The target was a toxin-antitoxin system protein from the Parcubacteria group, possibly a single domain of it: MKKDFQKWHTLKQNIHNEKERRFYHEREIWWCSLGENVGFEQDGKGFDFARPVLIIKGFNKEVFLSVPLTTKNKKGKYYADINLGDKVARKIILSQIRLVDSK

The starting design was a 94-residue minibinder: SLRGRPAPDAVADQLREIRRQVVESYDERVFRRKSFAALGSPRERQTYIPMAELAYDVDPARGRALFDRAEADPKYRGVVREALERAEEEVRRQ

Predicted complex (target, then binder):
Amino acid sequence: MKKDFQKWHTLKQNIHNEKERRFYHEREIWWCSLGENVGFEQDGKGFDFARPVLIIKGFNKEVFLSVPLTTKNKKGKYYADINLGDKVARKIILSQIRLVDSK
Amino acid sequence: SLRGRPAPDAVADQLREIRRQVVESYDERVFRRKSFAALGSPRERQTYIPMAELAYDVDPARGRALFDRAEADPKYRGVVREALERAEEEVRRQ
Repeated sequence: MKKDFQKWHTLKQNIHNEKERRFYHEREIWWCSLGENVGFEQDGKGFDFARPVLIIKGFNKEVFLSVPLTTKNKKGKYYADINLGDKVARKIILSQIRLVDSK
Repeated sequence: SLRGRPAPDAVADQLREIRRQVVESYDERVFRRKSFAALGSPRERQTYIPMAELAYDVDPARGRALFDRAEADPKYRGVVREALERAEEEVRRQ
């Protein structure tokens, strides 16, 4: 329904300007480039920059909390495991939580 | 731009625990060490109230305690009350 990153990503590609999708951002996890844009930025800018991030909580279309991911095998209290359903071991860098404003 | 892997059901199942760990990490680094008014870095000042809202999502009693601590600073009482109302409304929408 309004629950997984795959469905939201597909809806964005096929349906534009629907305000109901903004509420789904507030509760969903998605993976996006942090360097150039976070959130609903157009894919046409062609940036593969920076860090894959996990959106932890959305507050509106432009503002959300995120944490970066890494494939490095870091240990300690500032790292948490995450499984994306593939065979790649990943960590969340808890200490790098950021409030992102895409404006 | 959005890039990356599908957000499979396994990620959704992990979200609650990940949020808890995020809150616990921030609690150790910030909530337990600094009052809202004494936050030193721009990032910490910008994120304290949103993090308290996240803490409320994870555990309303903990979130409430964090809002109470921030509300004790008269300078921020109105902002904190608005944020608490948002947090309560969000939980009701769940």

The binder's opening strand paired with the target strand containing Trp31 and Ser33. Its first helix lay across target Leu54, Ile82, Ile92, Leu94 and Ile97, and its second faced target Lys57, Phe59, Leu65 and Leu99. Nothing here was measured: the structures were modelled, and the effects on binding were predicted by scoring them. Each step mutated the binder's parent sequence, the best design up to that point.

The first step, Arg3Trp, replaced a strand residue that formed a backbone hydrogen bond with target Trp31 and a salt bridge with target Asp48. The variant scored about level with the parent. The tryptophan lost both interactions but rested against target Trp31, which may have compensated. The starting design remained the parent.

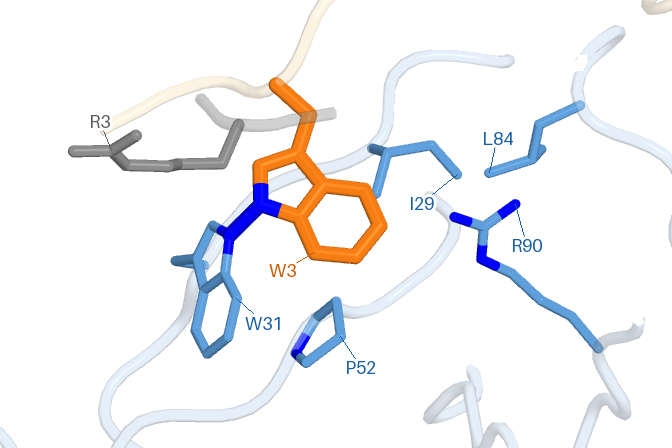
Arg3Trp near target Trp31 and Pro52, with the old binder overlaid on the new pose (old side chain gray, new orange, target blue). Each close-up shows one of several predicted models, with close polar atoms joined by dashes; the text goes by what most predictions agree on, which may be fewer bonds.

Thr47Ile changed a second-helix residue that only grazed target Leu99. There was no appreciable predicted change, and the mutation was not kept. Isoleucine made fuller contact with that leucine, but the extra hydrophobic surface apparently mattered little.

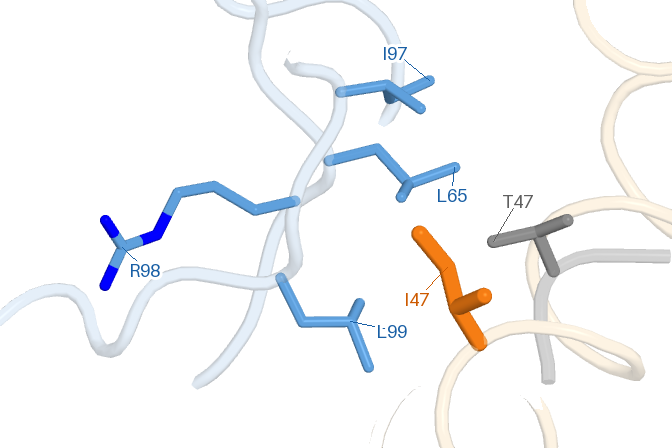
Thr47Ile beside target Ile97, Arg98 and Leu99.

Pro6Asp, Arg19Lys, Gln21His and Thr47Ala came together. Pro6 had no consistent contact, Arg19 hydrogen-bonded to the backbone of target Ile56, Gln21 met target Leu94, and Thr47 brushed target Leu99. The result was a large predicted loss. Lys19 traded the hydrogen bond for a salt bridge with target Glu26, His21 additionally reached target Ala80, and Asp6 and Ala47 found no stable partner. Losing arginine's bond to the backbone was one possible cause.

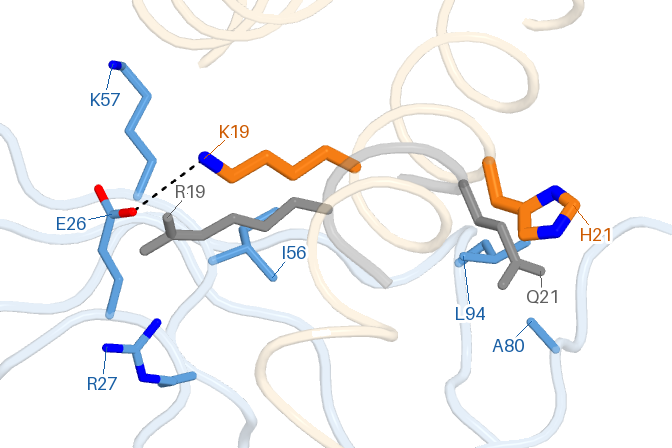
Arg19Lys and Gln21His with target Glu26, Ile56, Ala80 and Leu94.

Next came Arg29Met, Glu53Asp, Asp57Asn and Glu90Arg. Arg29 lay against target Tyr78 and Ser95 and bonded to the backbone of target Leu94. Glu53 touched target Phe59, Asp57 paired with target Lys57, and Glu90 sat near target Glu26. The variant scored below the parent. Met29 lost the hydrogen bond and Asn57 the salt bridge, while Arg90 bonded to target Phe59's backbone but brought positive charge near target Lys57. These polar changes may have added up.

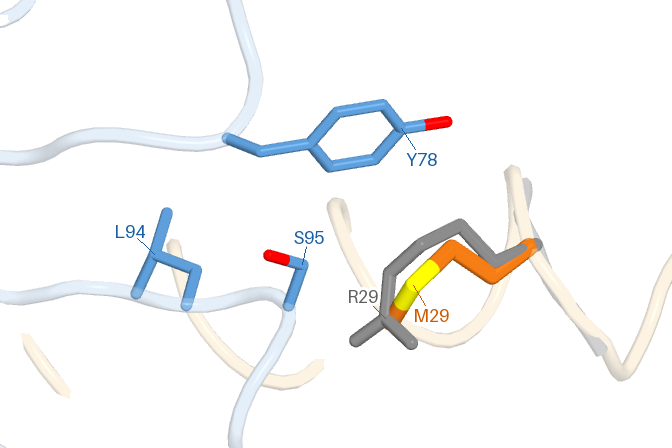
Arg29Met near target Tyr78, Leu94 and Ser95, with the old binder overlaid on the new pose.

Pro6Ala altered only the loop proline just beyond the strand, which had no lasting hold on the target. It gave a predicted gain and became the parent sequence. Ala6 formed a backbone hydrogen bond with target Ile29 and nestled against target Ile29, Trp30 and Trp31. Unlike proline, alanine has a backbone NH, which probably let the strand pairing extend. Asp6 had made no such contact, so a small nonpolar side chain may also have helped.

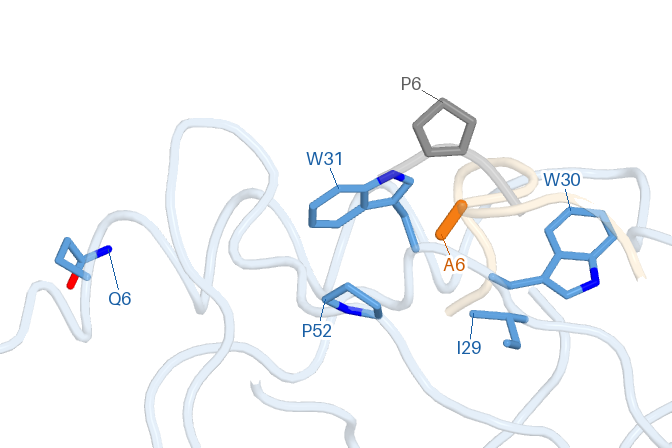
Pro6Ala with target Ile29, Trp30, Trp31 and Pro52.

The next step combined Val11Gln, Gln21Leu, Gln46Glu and Pro50Ala. Val11 touched target Arg27 and Ile82, Gln21 met target Leu94, Gln46 skimmed target Leu99, and Pro50 lay against target Phe59, Leu65 and Leu99. This variant scored above the parent and replaced it, carrying Ala6 forward. Gln11 and Ala50 actually touched less of the target, and Glu46 remained marginal. Leucine plausibly suited target Leu94 better, and alanine may have steadied the second helix, but no single mutation could be credited.

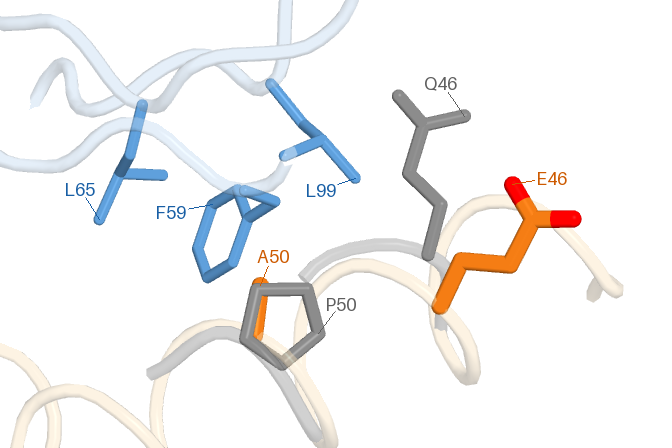
Pro50Ala and Gln46Glu near target Phe59, Leu65 and Leu99.

Arg5Val, Val22Met, Glu28Trp and Glu53Trp followed. Arg5 formed a salt bridge with target Glu28, and Val22 sat among target Ile56, Leu94 and Ile97. The binder's Glu28 engaged target Lys77 and Tyr78, and Glu53 touched target Lys57 and Phe59. A predicted loss resulted. Val5 kept only a contact with target Trp30, Met22 exchanged target Leu94 for Leu65 and Val67, Trp28 lost its partners, and Trp53 gained none. The missing Arg5 salt bridge was a plausible contributor.

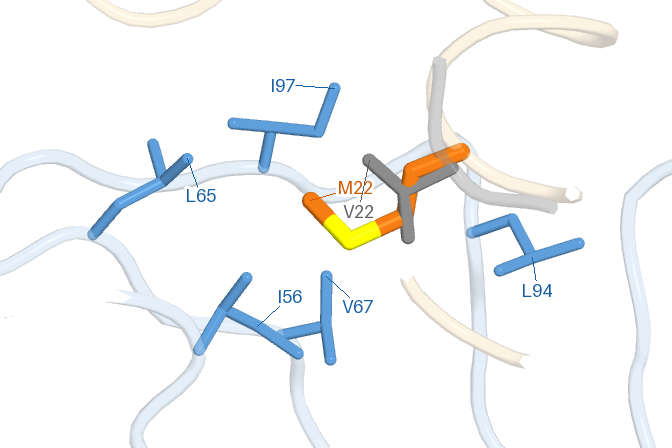
Val22Met among target Ile56, Leu65, Val67, Leu94 and Ile97.

Leu2Ile, Arg3Glu, Ala10Arg and Ala50Leu were made together. Leu2 rested on target Trp30, Cys32 and Phe64, Arg3 paired with target Trp31 and Asp48, Ala10 bonded through its backbone to target Arg27, and Ala50 met target Phe59 and Leu99. The design scored far below the parent. The pose shifted, the strand pairing came apart and Arg10 lost hold, although Leu50 kept its contacts. Placing glutamate near target Asp48 and arginine near target Arg27 may have caused repulsion.

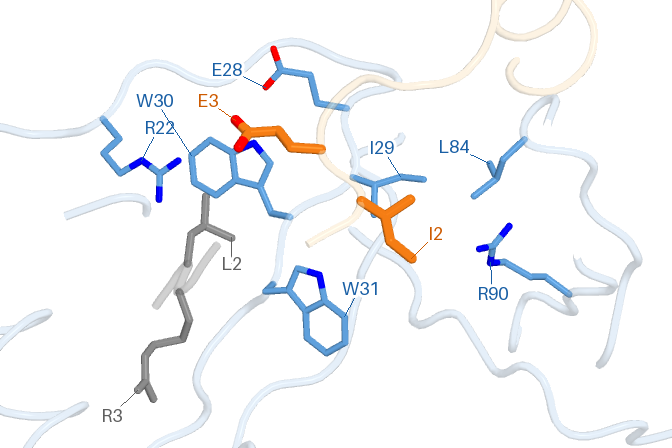
Leu2Ile and Arg3Glu near target Ile29, Trp30 and Trp31, with the old binder overlaid on the new pose.

Glu28Leu, Arg43Glu, Ala50Arg and Glu53Gln all fell in the helices. Glu28 engaged target Lys77 and Tyr78, Arg43 bonded to target Leu99's backbone near the like-charged target Arg98, and Ala50 and Glu53 flanked target Phe59. The variant scored much the same, so the parent stood. Positions 28 and 43 lost their polar bonds, while Arg50 and Gln53 still touched target Phe59. Those bonds seemed dispensable, or were offset by a new salt bridge from Glu90 to target Lys57.

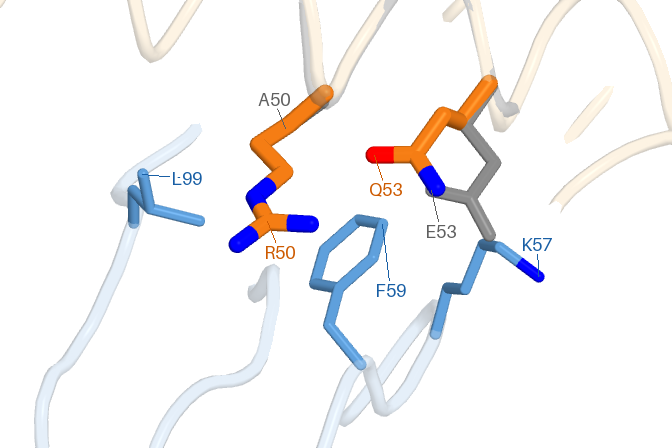
Ala50Arg and Glu53Gln with target Lys57, Phe59 and Leu99.

Leu2Ile and Ala10Arg were then combined with Ala6Pro and Leu54Ala. Leu2 lay on target Trp30, Ala6 and Ala10 bonded to target Ile29 and Arg27, and the binder's Leu54 leaned on target Lys57. The predicted loss was large. All four replacements had faint contacts at most, and Gly4 lost its backbone bond to target Trp31. The strand and loop had probably peeled away together.

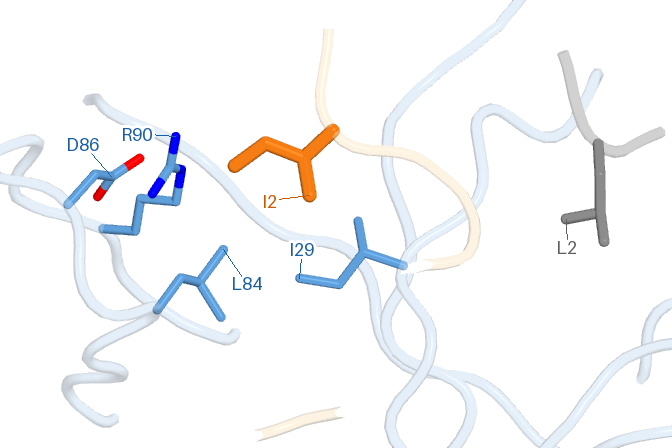
Leu2Ile near target Ile29, Leu84 and Arg90, with the old binder overlaid on the new pose.

Another step introduced Pro8Ser, Val22Leu, Thr47Gly and Asp57Ser. Pro8 touched target Leu84 and Asp86, Val22 occupied the patch around target Ile97, Thr47 grazed target Leu99, and Asp57 paired with target Lys57. The score hardly moved, and the parent was retained. Leu22 kept valine's partners and added target Val67, while the other replacements made only slight contact. The Asp57 salt bridge therefore appeared inessential.

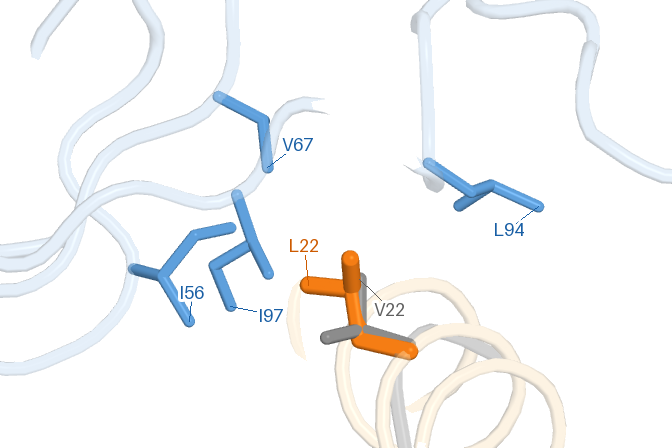
Val22Leu among target Ile56, Val67, Leu94 and Ile97.

Arg5Val, Ala10Gln, Leu15Glu and Leu54Asp came next. Arg5 paired with target Glu28, Ala10 bonded to target Arg27, Leu15 lay against target Arg27 and Ile56, and Leu54 touched target Lys57. The variant scored far below the parent, and no reliable binding arrangement emerged. New contacts could not be assigned, but replacing two helix leucines with acids may have disrupted hydrophobic packing at the interface or within the binder.

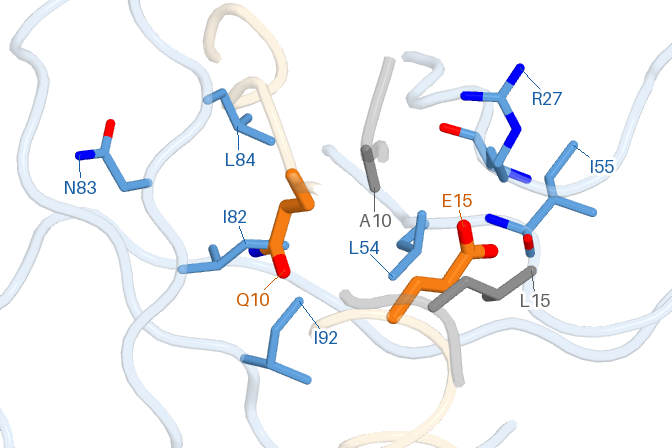
Ala10Gln and Leu15Glu near target Arg27, Leu54 and Ile82, with the variant overlaid on the earlier design's pose.

Arg29Tyr, Thr47Glu, Leu54Tyr and Asp57Glu changed residues facing target Tyr78 and Ser95 (Arg29), target Leu99 (Thr47) and target Lys57 (Leu54 and Asp57). A large predicted loss followed. Tyr29 scarcely reached the target, yet Glu47 met target Leu99, Tyr54 added target Ile56 and Leu65, and Glu57 kept the salt bridge. The contacts did not readily explain so steep a fall.

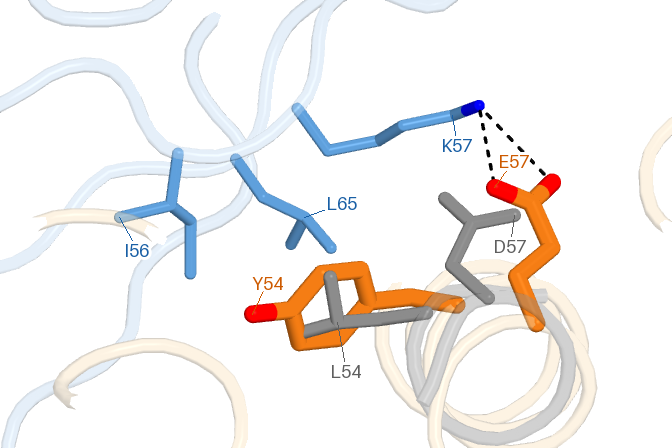
Leu54Tyr and Asp57Glu with target Ile56, Lys57 and Leu65.

Glu28Arg, Thr47Ile, Glu53Arg and Arg86Tyr were tested together. Glu28 paired with target Lys77, Glu53 touched target Lys57 and Phe59, and Thr47 and Arg86 skimmed target Leu99 and Phe59, respectively. The variant scored on a par with the parent and was not adopted. Arg28 lost the salt bridge, Ile47 met target Leu99, Arg53 kept target Phe59, and Tyr86 made no regular contact. Tolerance of two charge reversals suggested that neither glutamate was critical.

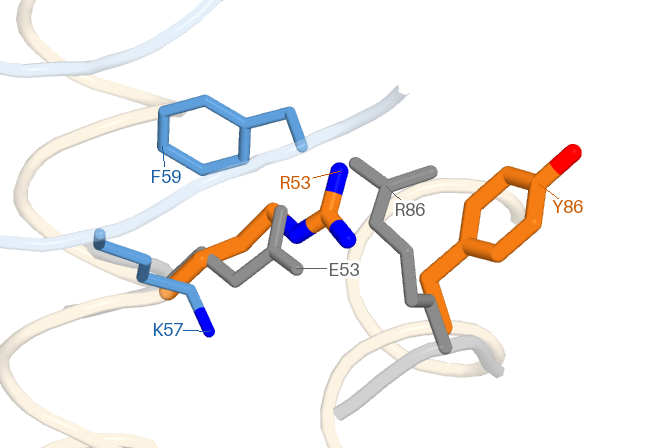
Glu53Arg and Arg86Tyr near target Lys57 and Phe59.

The following step joined Ala6Pro, Pro8Ser, Gln11Val and Asp57Leu. Ala6 bonded to target Ile29, Pro8 touched target Leu84, Gln11 brushed target Arg27, and Asp57 paired with target Lys57. It scored below the parent. Val11 gained contact with target Arg27 and Leu84, but Pro6 lost the backbone bond, as did Gly4 with target Trp31. Since Ser8 and loss of the Asp57 salt bridge had been tolerated before, proline was the likeliest cause.

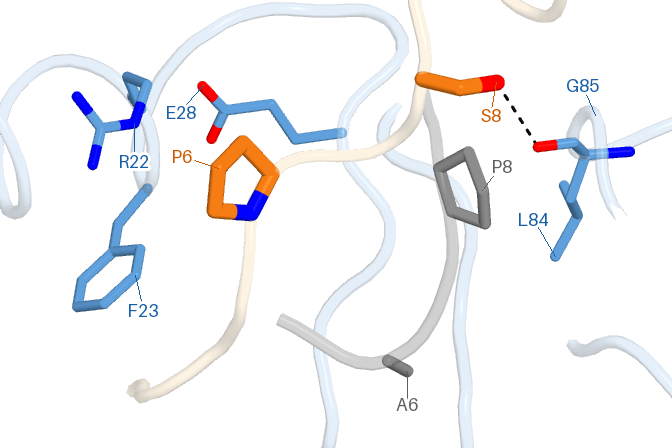
Ala6Pro and Pro8Ser near target Glu28 and Leu84, with the old binder overlaid on the new pose.

Ser1Phe, Asp9Glu, Ala12Leu and Tyr26His were then applied. Ser1 hydrogen-bonded to target Ser33, Asp9 sat by target Glu28, Ala12 grazed target Arg27, and Tyr26 rested on target Ile97. The outcome was a predicted loss. Phe1 kept only the backbone pairing, Glu9 and Leu12 engaged target Arg27, and His26 added target Ser95. Serine's extra hydrogen bond may have mattered, but the contacts gave no clear explanation.

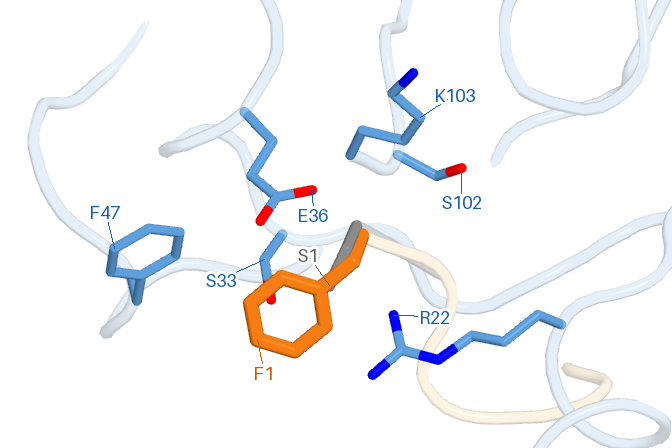
Ser1Phe near target Ser33, Phe47 and Lys103.

Ala6Val, Ala10Leu, Leu15Ile and Arg19Met altered the loop and first helix. The alanines bonded to target Ile29 and Arg27, Leu15 touched target Arg27 and Ile56, and Arg19 engaged target Glu26 and Ile56. This design scored far below the parent. Val6 and Leu10 preserved the backbone bonds, and Leu10 and Ile15 added hydrophobic contacts, but Met19 lost arginine's salt bridge and hydrogen bond. That loss, or crowding in the loop, could have been responsible.

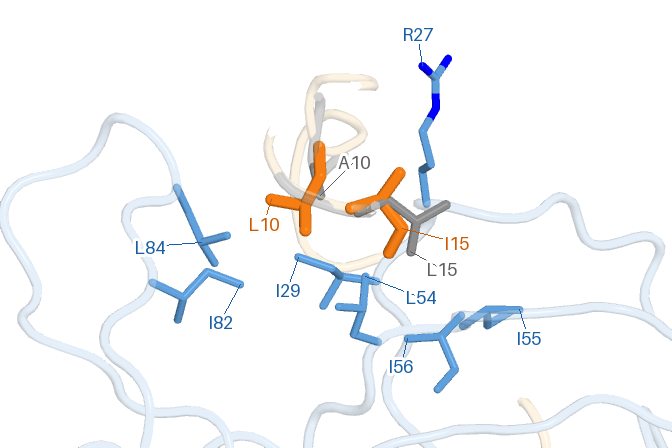
Ala10Leu and Leu15Ile with target Arg27, Ile29, Leu54, Ile56 and Ile82.

Ser1Tyr, Leu15Gln, Leu54Val and Asp57Glu replaced residues contacting target Ser33 (Ser1), target Arg27 and Ile56 (Leu15) and target Lys57 (Leu54 and Asp57). They produced a large predicted loss. Tyr1 spread onto target Trp8, Ile15 and Val100, Gln15 bonded to the target backbone, and Val54 and Glu57 retained target Lys57. The contacts did not account for the result, though both leucines may have supported the binder's fold.

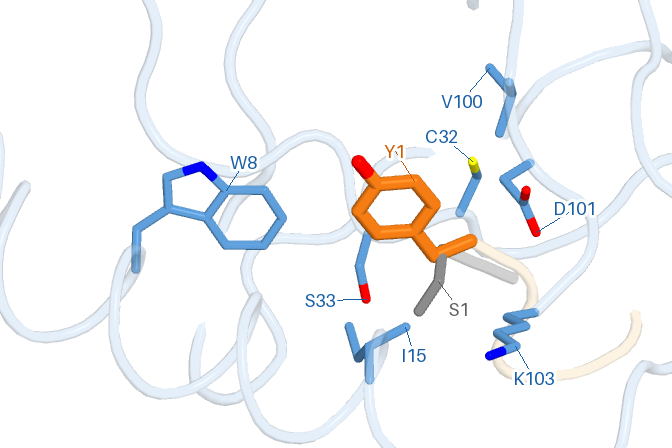
Ser1Tyr with target Trp8, Ile15, Ser33, Val100 and Asp101.

The best design carried Pro6Ala, Val11Gln, Gln21Leu, Gln46Glu and Pro50Ala, and scored far above the start with a confidently modelled interface: SLRGRAAPDAQADQLREIRRLVVESYDERVFRRKSFAALGSPRERETYIAMAELAYDVDPARGRALFDRAEADPKYRGVVREALERAEEEVRRQ

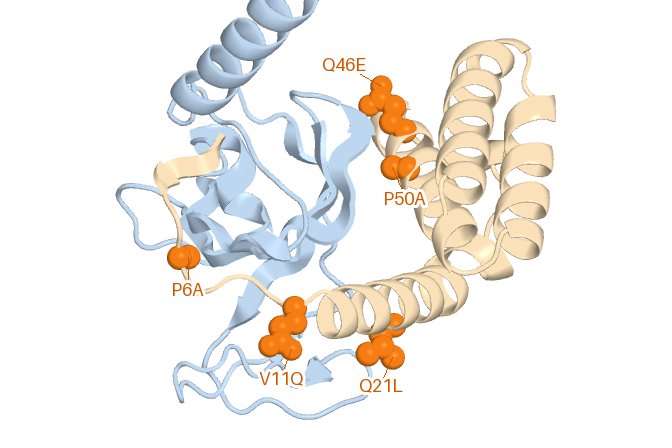
The final complex, with the target pale blue, the binder pale orange and the side chains that differ from the start as orange spheres.

The predictions favored a binder whose opening strand and loop followed the target backbone from Ser33 to Arg27. Alanine in place of proline at binder position 6 was the only gain traced to a single mutation. Small residues at positions 1 and 10, Leu2 against target Trp30, and Arg5 opposite target Glu28 also appeared preferable.

In the helices, the predictions favored Leu15 and Arg19 beside target Ile56, aliphatic side chains at 18, 21 and 22 on the hydrophobic patch running from target Leu54 to Leu94 and Ile97, Arg29 against target Tyr78, and Leu54 beside target Lys57. Every variant altering binder position 10, 15, 19 or 54 suffered a large predicted loss, although always alongside other mutations. Positions 28, 43, 47, 50, 53 and 57 each accepted at least one quite different side chain. The changes to avoid were proline at 6, bulk at 1 or 10, and replacement of Leu15, Arg19 or Leu54, even when the new residue touched more of the target.